Biochemist: A tryptophan, grouped with two others, marks this site on a 4'-phosphopantetheinyl transferase superfamily protein from Aquimarina.

The target sequence is: MIGNDIVDLALSRTESNWKRKGWVQKIFTAIEQHYIFEADHPEIQVWKFWSMKEAVYKAHQRRFGHPPKYNPKDFNCTLGGEVMIDKCVYKTSTIITEKYIYSIAKASNIEYDTQIFDETLRMHPLLLQKIAENYKIDSSIVTIKKDGNGIPMVRIDQKAEDIPISITHHGQYSAFVIGLE

The starting minibinder, 72 residues long, is: MEIKLSKNRIDPDDQSALHKLALALVSAYDKHPDEIGMSLEEFAKYIAISQGLISDEEKLERFVAIAKWLYD

The two are predicted to dock like this:
């Protein structure tokens, strides 16, 4: 019931022409389009709503086990950070910097651990270490395996555990989030 | 052809990463239509396969459908 998404703003400017005719209209709801075009920085508002939708998509898919689907308009964002889909409401928390935008989505008022990396190689080992520290166990028995829909699942001593995680990478940035009880 | 998307390997099971790749693919296709010399569908398959991103036919078809939807 947790998800995340990071957007490398420098990379998005070179690879993703968000101003391409029709894209904003396909991806965002009419209300979201209004907020984008009224914003002081429309580009930032685009990627903020984008990261909110993608974070909630991951949380929602983990929660219900839905097969992969790209349906961005079904995720209805507010300026206050809420996202509605399938009669569910998710809260998002977003960090905006000059270099990246990072959103975390959760279905309930749970605590979480999160870390952003500006080097891509260190994220996975530190994710395993953090899970091990949280459960006071040896990291050598912590693994992550994907289910049939590609959702990362934590295993401890080869047993699947109900520990929600999400992993994101874009450009030079990566991040994890770990849901706490 | 030398049309390159991001050098960093993408987790083919991270749907968010695939959505961003589809945006980048369509943007690249718009910039280089003559140099690419193939349809969007062919280019999407070429990139996905050549990058080792999607080996499953159903996942490949979903990715191509997303790219086509964004292009149209």
């Amino acid at each position: 019931m947790i998800g995340n998404d990071i957007v490398d703003l420098a990379l998005s400017r070179t690879e993703s022409n968000w101003k391409r005719k029709g894209w904003v209209q396909k991806i965002f709801t009419a209300i979201e389009q209004h907020y984008i075009f009224e914003a002081d920085h429309p580009e930032i508002q685009v990627w903020k709503f984008w990261s909110m939708k993608e974070a909630v998509y991951k949380a929602h898919q983990r929660r219900f086990g839905h097969p992969p689907k790209y349906n961005p308009k079904d995720f209805n964002c507010t300026l206050g950070g809420e996202v509605m889909i399938d009669k569910c409401v998710y809260k998002t928390s977003t960090i905006i910097t000059e270099k990246y935008i990072y959103s975390i989505a959760k279905a309930s008022n749970i605590e979480y651990d999160t870390q952003i990396f500006d080097e891509t190689l260190r994220m996975h080992p530190l994710l395993l270490q953090k899970i091990a520290e949280n459960y006071k166990i040896d990291s050598s028995i912590v693994t992550i395996k994907k289910d049939g829909n590609g959702i990362p699942m934590v295993r401890i001593d080869q047993k699947a555990e109900d520990i929600p995680i999400s992993i994101t990478h874009h450009g030079q940035y990566s991040a994890f989030v770990i849901g706490l009880e | 052809m030398e049309i390159k998307l991001s050098k960093n390997r993408i987790d083919p099971d991270d749907q968010s990463a695939l959505h961003k790749l589809a945006l980048a693919l369509v943007s690249a296709y718009d910039k280089h239509p003559d140099e690419i010399g193939m349809s969007l569908e062919e280019f999407a398959k070429y990139i996905a396969i050549s990058q080792g991103l999607i080996s499953d036919e159903e996942k490949l078809e979903r990715f191509v459908a997303i790219a086509k939807w964004l292009y149209d």

How do they meet?

Structural biologist: The binder's first helix lies against the tryptophans and nearby charged residues, with further contacts from the preceding loop and third helix. All structures and outcomes here come from computational prediction, not measurement. Each trial is compared with the template, the best design so far.

Biochemist: What does L23I+A24N do in the first helix?

Structural biologist: The predicted effect is negative. Binder L23 touches target W23, W47 and W50, whereas isoleucine loses W47 and meets target S16. Binder N24 adds a hydrogen bond to target E15. Branching near the backbone may fit the tryptophans less well, but this trial cannot separate the replacements.

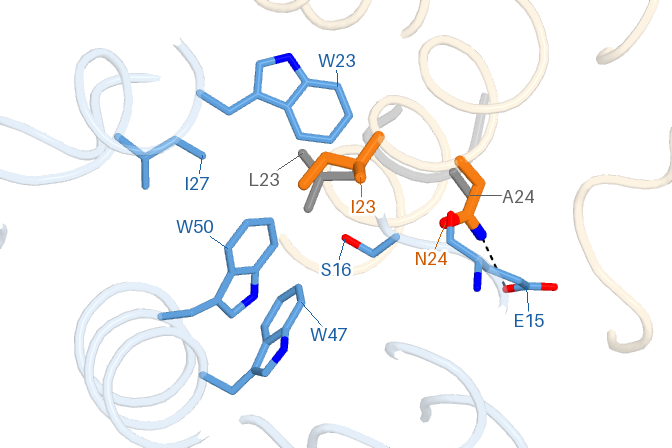
L23I+A24N near target E15, W23, W47 and W50, with old side chains gray, new ones orange and target residues blue. These views use one predicted model apiece and draw its polar contacts as dashes; the description keeps to bonds found in a majority of the models.

Biochemist: And D30W, further along that helix?

Structural biologist: It has a negative predicted effect. Tryptophan still rests against target R20 but cannot form the aspartate's salt bridge, suggesting that bulk is no substitute for charge here.

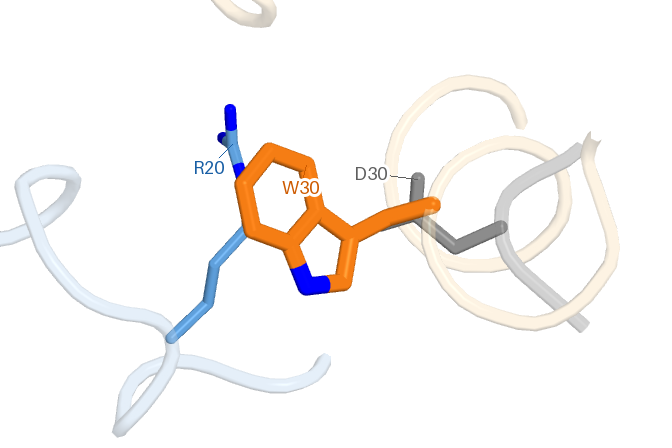
D30W beside target R20.

Biochemist: What about A24N+D72E?

Structural biologist: The predicted effect is neutral, so the template stays. Binder N24 again hydrogen-bonds to target E15, while binder S27 loses its bond to that residue's backbone. At the binder's C-terminus, either acid only grazes target K26. This points toward isoleucine as the likelier problem in the earlier pair.

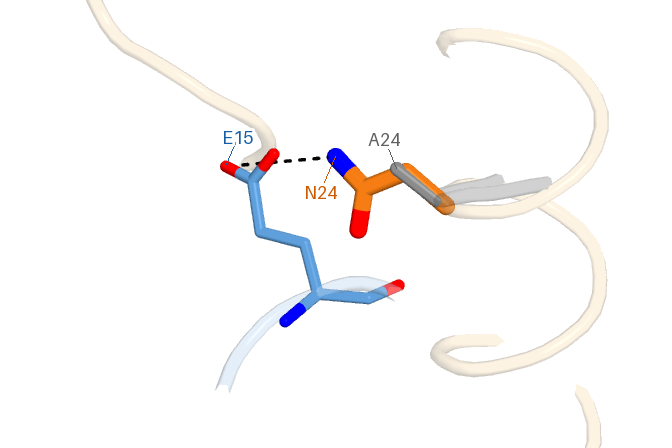
A24N beside target E15.

Biochemist: How does D14E fare, in the loop before the first helix?

Structural biologist: Its predicted effect is strongly negative. The salt bridge to target K58 survives, but the longer side chain brings its carboxylate near target D5. Repulsion between the acids plausibly explains why one extra methylene costs so much.

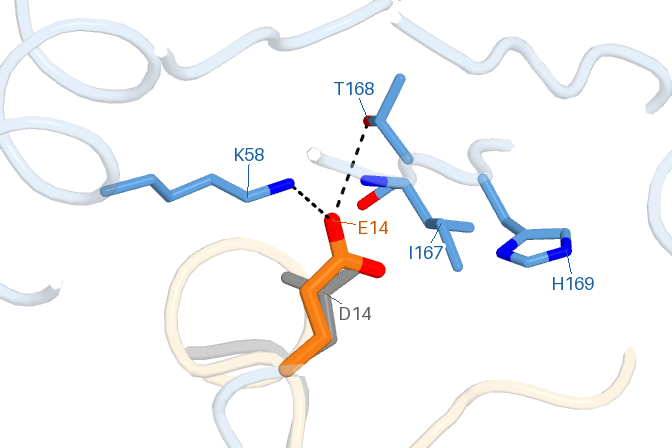
D14E with target K58, I167, T168 and H169.

Biochemist: And N8Y, in the same loop?

Structural biologist: Here the predicted effect is positive, and N8Y enters the template. Asparagine hydrogen-bonds to the backbone of target G171; tyrosine instead lies against target L11, G171 and Q172. Covering that surface with a ring appears to be worth more than the bond.

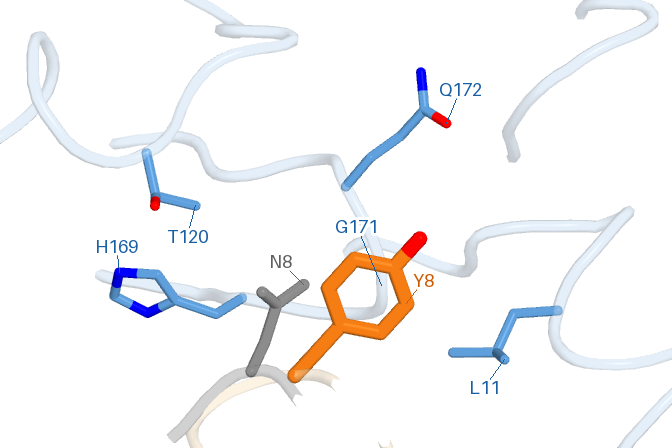
N8Y with target L11, G171 and Q172.

Biochemist: What happens with D14R+L23W?

Structural biologist: The predicted effect is strongly negative. The binder cannot be placed reliably, so its new contacts are unknown. Arginine reverses the charge that pairs with target K58, and tryptophan may crowd the target's own tryptophans. Either or both could be responsible.

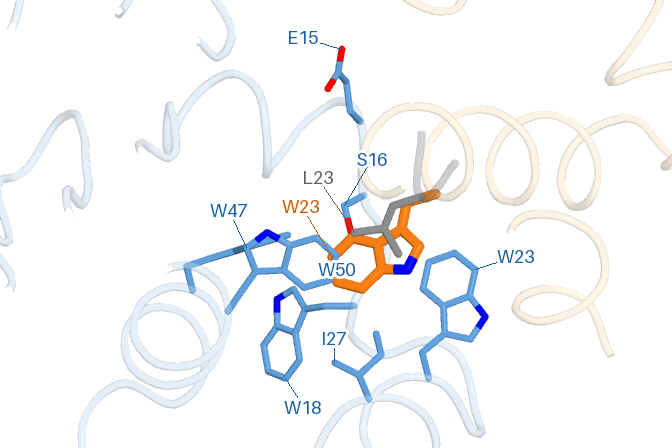
L23W with target W23, W47 and W50.

Biochemist: What about Q15E+H19R, in the first helix?

Structural biologist: The pair has a positive predicted effect, and both join the template. Binder H19 hydrogen-bonds to target E54; arginine makes that a salt bridge, keeps target W50 and Y70, and reaches target Y57 and the K69 backbone. Binder E15 retains glutamine's contact with target Y57 but not P68. Nearby, binder S16 switches its hydrogen bond from target D5 to E54. Arginine's reach and charge seem suited to an acid among aromatics, though neither replacement is tested alone.

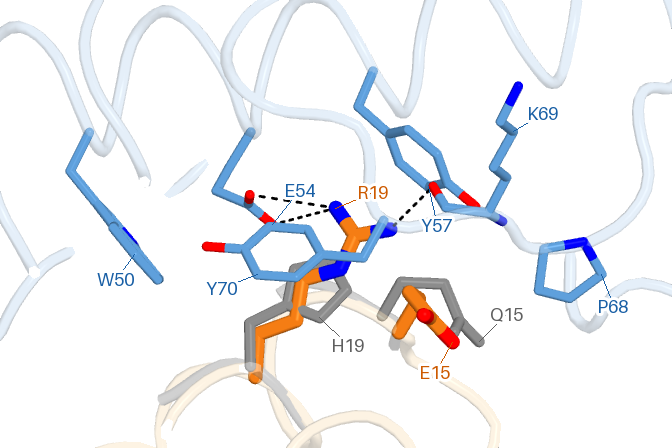
Q15E+H19R with target W50, E54, Y57, P68, K69 and Y70.

Biochemist: And I36V?

Structural biologist: The prediction is essentially unchanged, and the template keeps isoleucine. Neither side chain at this loop position makes lasting contact with the target, which may be why removing a methyl group matters little.

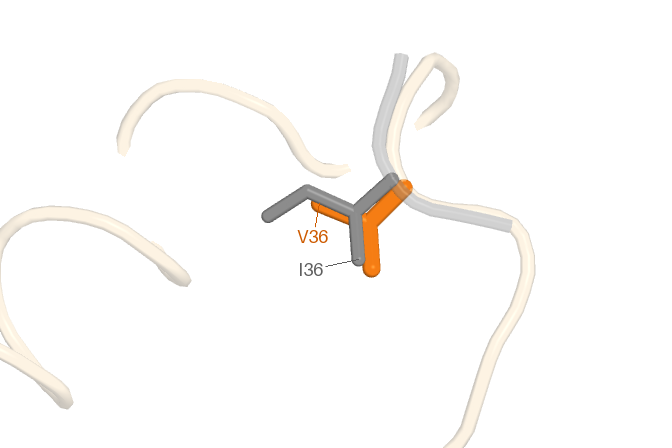
I36V, with no target residue close enough to draw.

Biochemist: What comes of D14E+W69Y?

Structural biologist: A negative predicted effect. Binder E14 pairs with target K146 instead of K58, the pose shifts, and binder Y8 leaves target L11 and G171. In the third helix, Y69 keeps tryptophan's contacts with target K26, Y70 and P72, adding a hydrogen bond to the K26 backbone. Given its earlier result alone, D14E is the likelier cause.

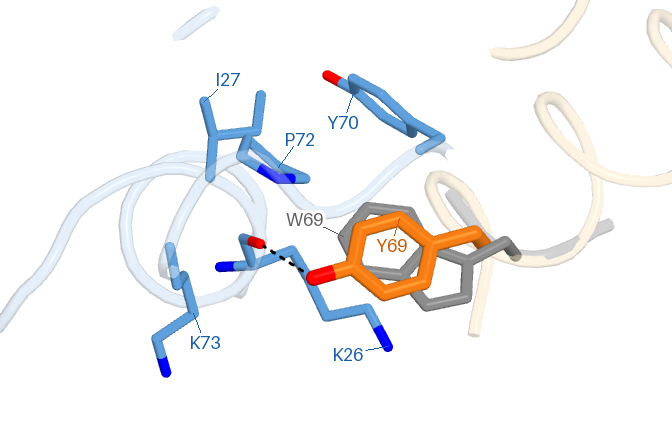
W69Y with target K26, Y70 and P72.

Biochemist: How about K20N, in the first helix?

Structural biologist: That is neutral in the prediction, and lysine stays. Asparagine gives up the salt bridge to target D5 and the contact with target W50, retaining H170. Apparently not every salt bridge contributes much.

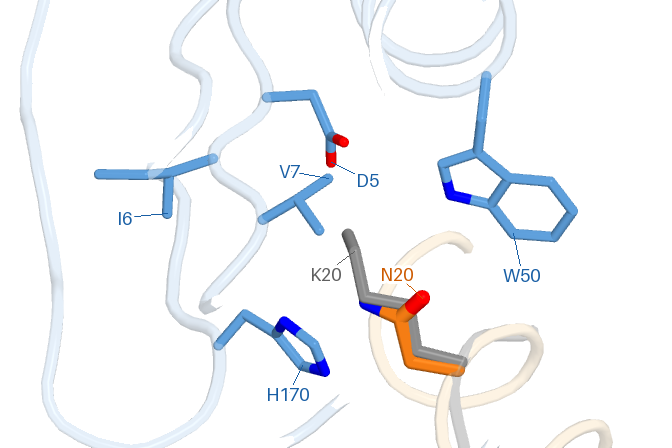
K20N with target D5, W50 and H170.

Biochemist: And D14E+L23R?

Structural biologist: The predicted effect is strongly negative. Again binder E14 trades target K58 for K146, the pose moves and binder Y8 loses contacts. Binder R23 still meets the tryptophans and hydrogen-bonds to target H170, but burying a charge in leucine's place probably adds to the cost of D14E.

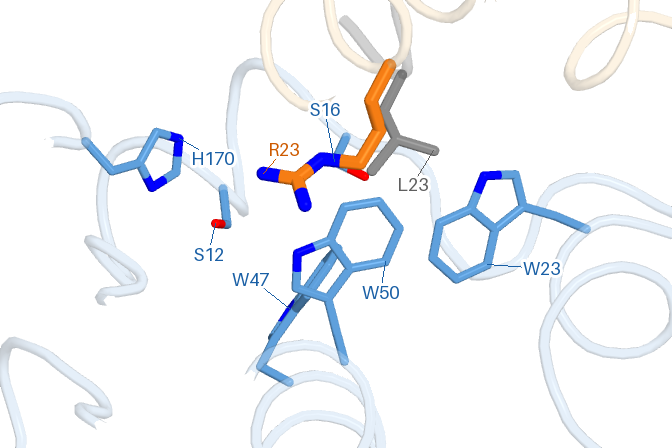
L23R with target W23, W47, W50 and H170.

Biochemist: What does L40F do in the second helix?

Structural biologist: Its predicted effect is negative. Neither residue consistently touches the target, so direct contacts do not explain this. Other interactions rearrange, including loss of the salt bridge from binder D13 to target K146, perhaps because the ring disturbs the binder's own packing.

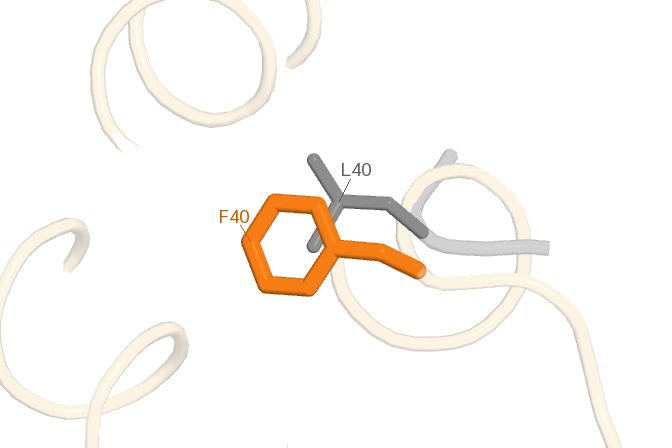
L40F, with no target residue close enough to draw.

Biochemist: What about S6A+D30Q?

Structural biologist: Together they have a strongly negative predicted effect. In the binder's loop, A6 loses serine's backbone hydrogen bond to target E15. Binder Q30 reduces the salt bridge with target R20 to a hydrogen bond. As with D30W, the missing charge may matter, though the blame cannot be divided here.

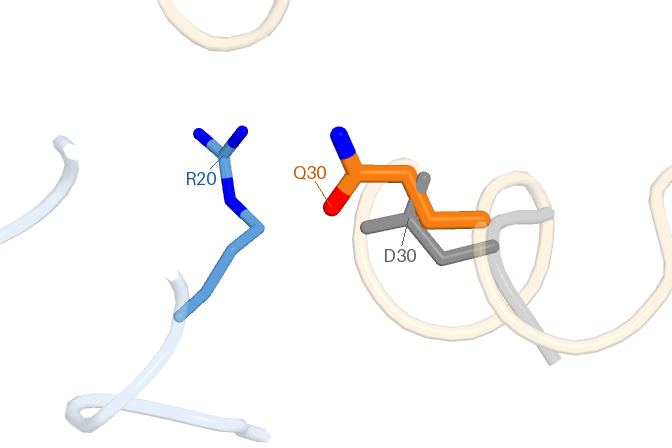
D30Q beside target R20.

Biochemist: And D11N+R62K?

Structural biologist: The effect is predicted to be negative. Binder loop residue 11 loses its salt bridge to target K146 and settles against target H169. In the third helix, lysine scarcely reaches target P68, where arginine rests. Binder R19 also loses target Y57 and the K69 backbone. Either replacement could contribute.

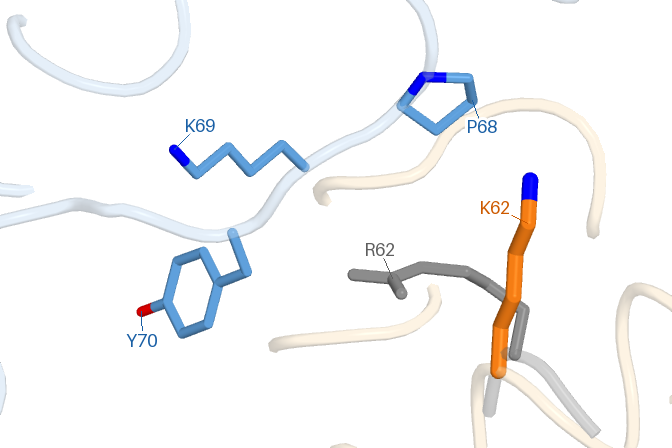
R62K with target P68, K69 and Y70.

Biochemist: How does L5E+D72E fare, near the binder's two ends?

Structural biologist: This predicted effect is negative too. Binder L5 brushes target E15, whereas glutamate has no stable contact, and binder S6 loses its backbone bond to that same residue. Binder residue 72 remains marginal to target K26. Since D72E appears in an earlier neutral pair, repulsion between binder E5 and target E15 is a reasonable suspect.

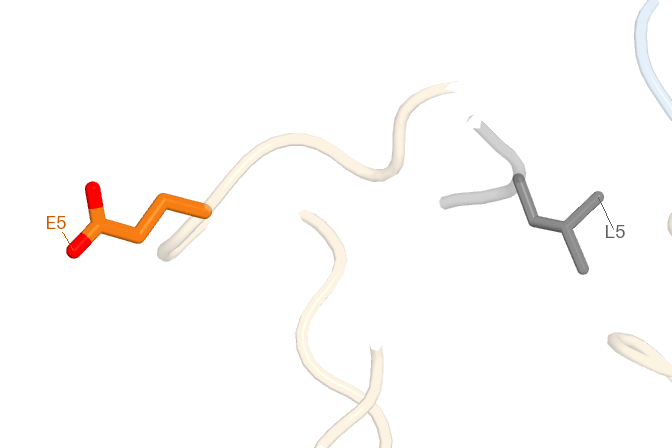
L5E, with the old binder laid onto the new pose and no target residue close enough to draw.

Biochemist: What does L23Q do?

Structural biologist: It has a negative predicted effect. Glutamine hydrogen-bonds to target W23 and touches target S16, but loses W47 and W50. Binder V26 and L70 also lose contact with target W23. A polar amide seems a poorer match for these rings than leucine.

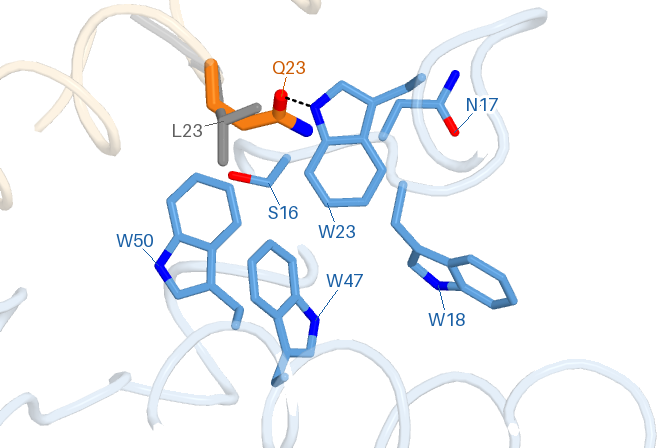
L23Q with target S16, W23, W47 and W50.

Biochemist: Which design comes out best overall?

Structural biologist: The one carrying N8Y+Q15E+H19R. Its modelled interface is confident, and the predicted effect relative to the start is strongly positive.

Its sequence is: MEIKLSKYRIDPDDESALRKLALALVSAYDKHPDEIGMSLEEFAKYIAISQGLISDEEKLERFVAIAKWLYD

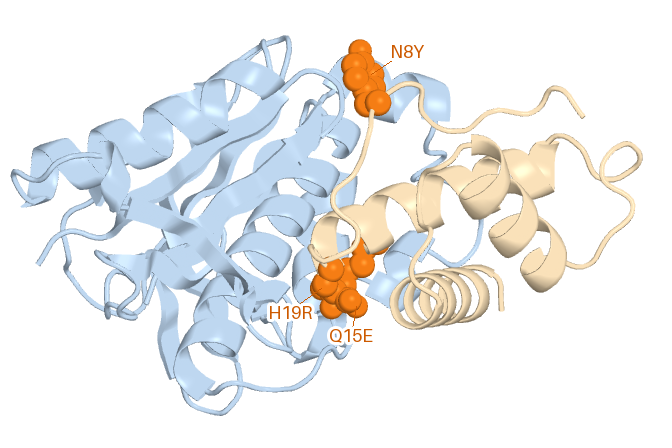
The final complex, with the target pale blue, the binder pale orange and the N8Y+Q15E+H19R side chains as orange spheres.

Biochemist: So what does this target want from a binder?

Structural biologist: The predictions favor a hydrophobic center flanked by well-placed charges. On the binder, that means leucine at 23 against the target tryptophans, a short aspartate at 14 for target K58, and aspartate at 30 for target R20. They also favor tyrosine at 8 over target L11, G171 and Q172, and arginine at 19 reaching target E54, supported only in combination with glutamate at 15.

They argue against lengthening binder residue 14, removing the charge at 30, making 23 polar or putting phenylalanine at 40. Paired trials more tentatively discourage other shapes at 23 and support keeping binder L5, S6, D11 and R62. Binder positions 20, 24, 36 and 72 appear more tolerant, at least of the replacements tried.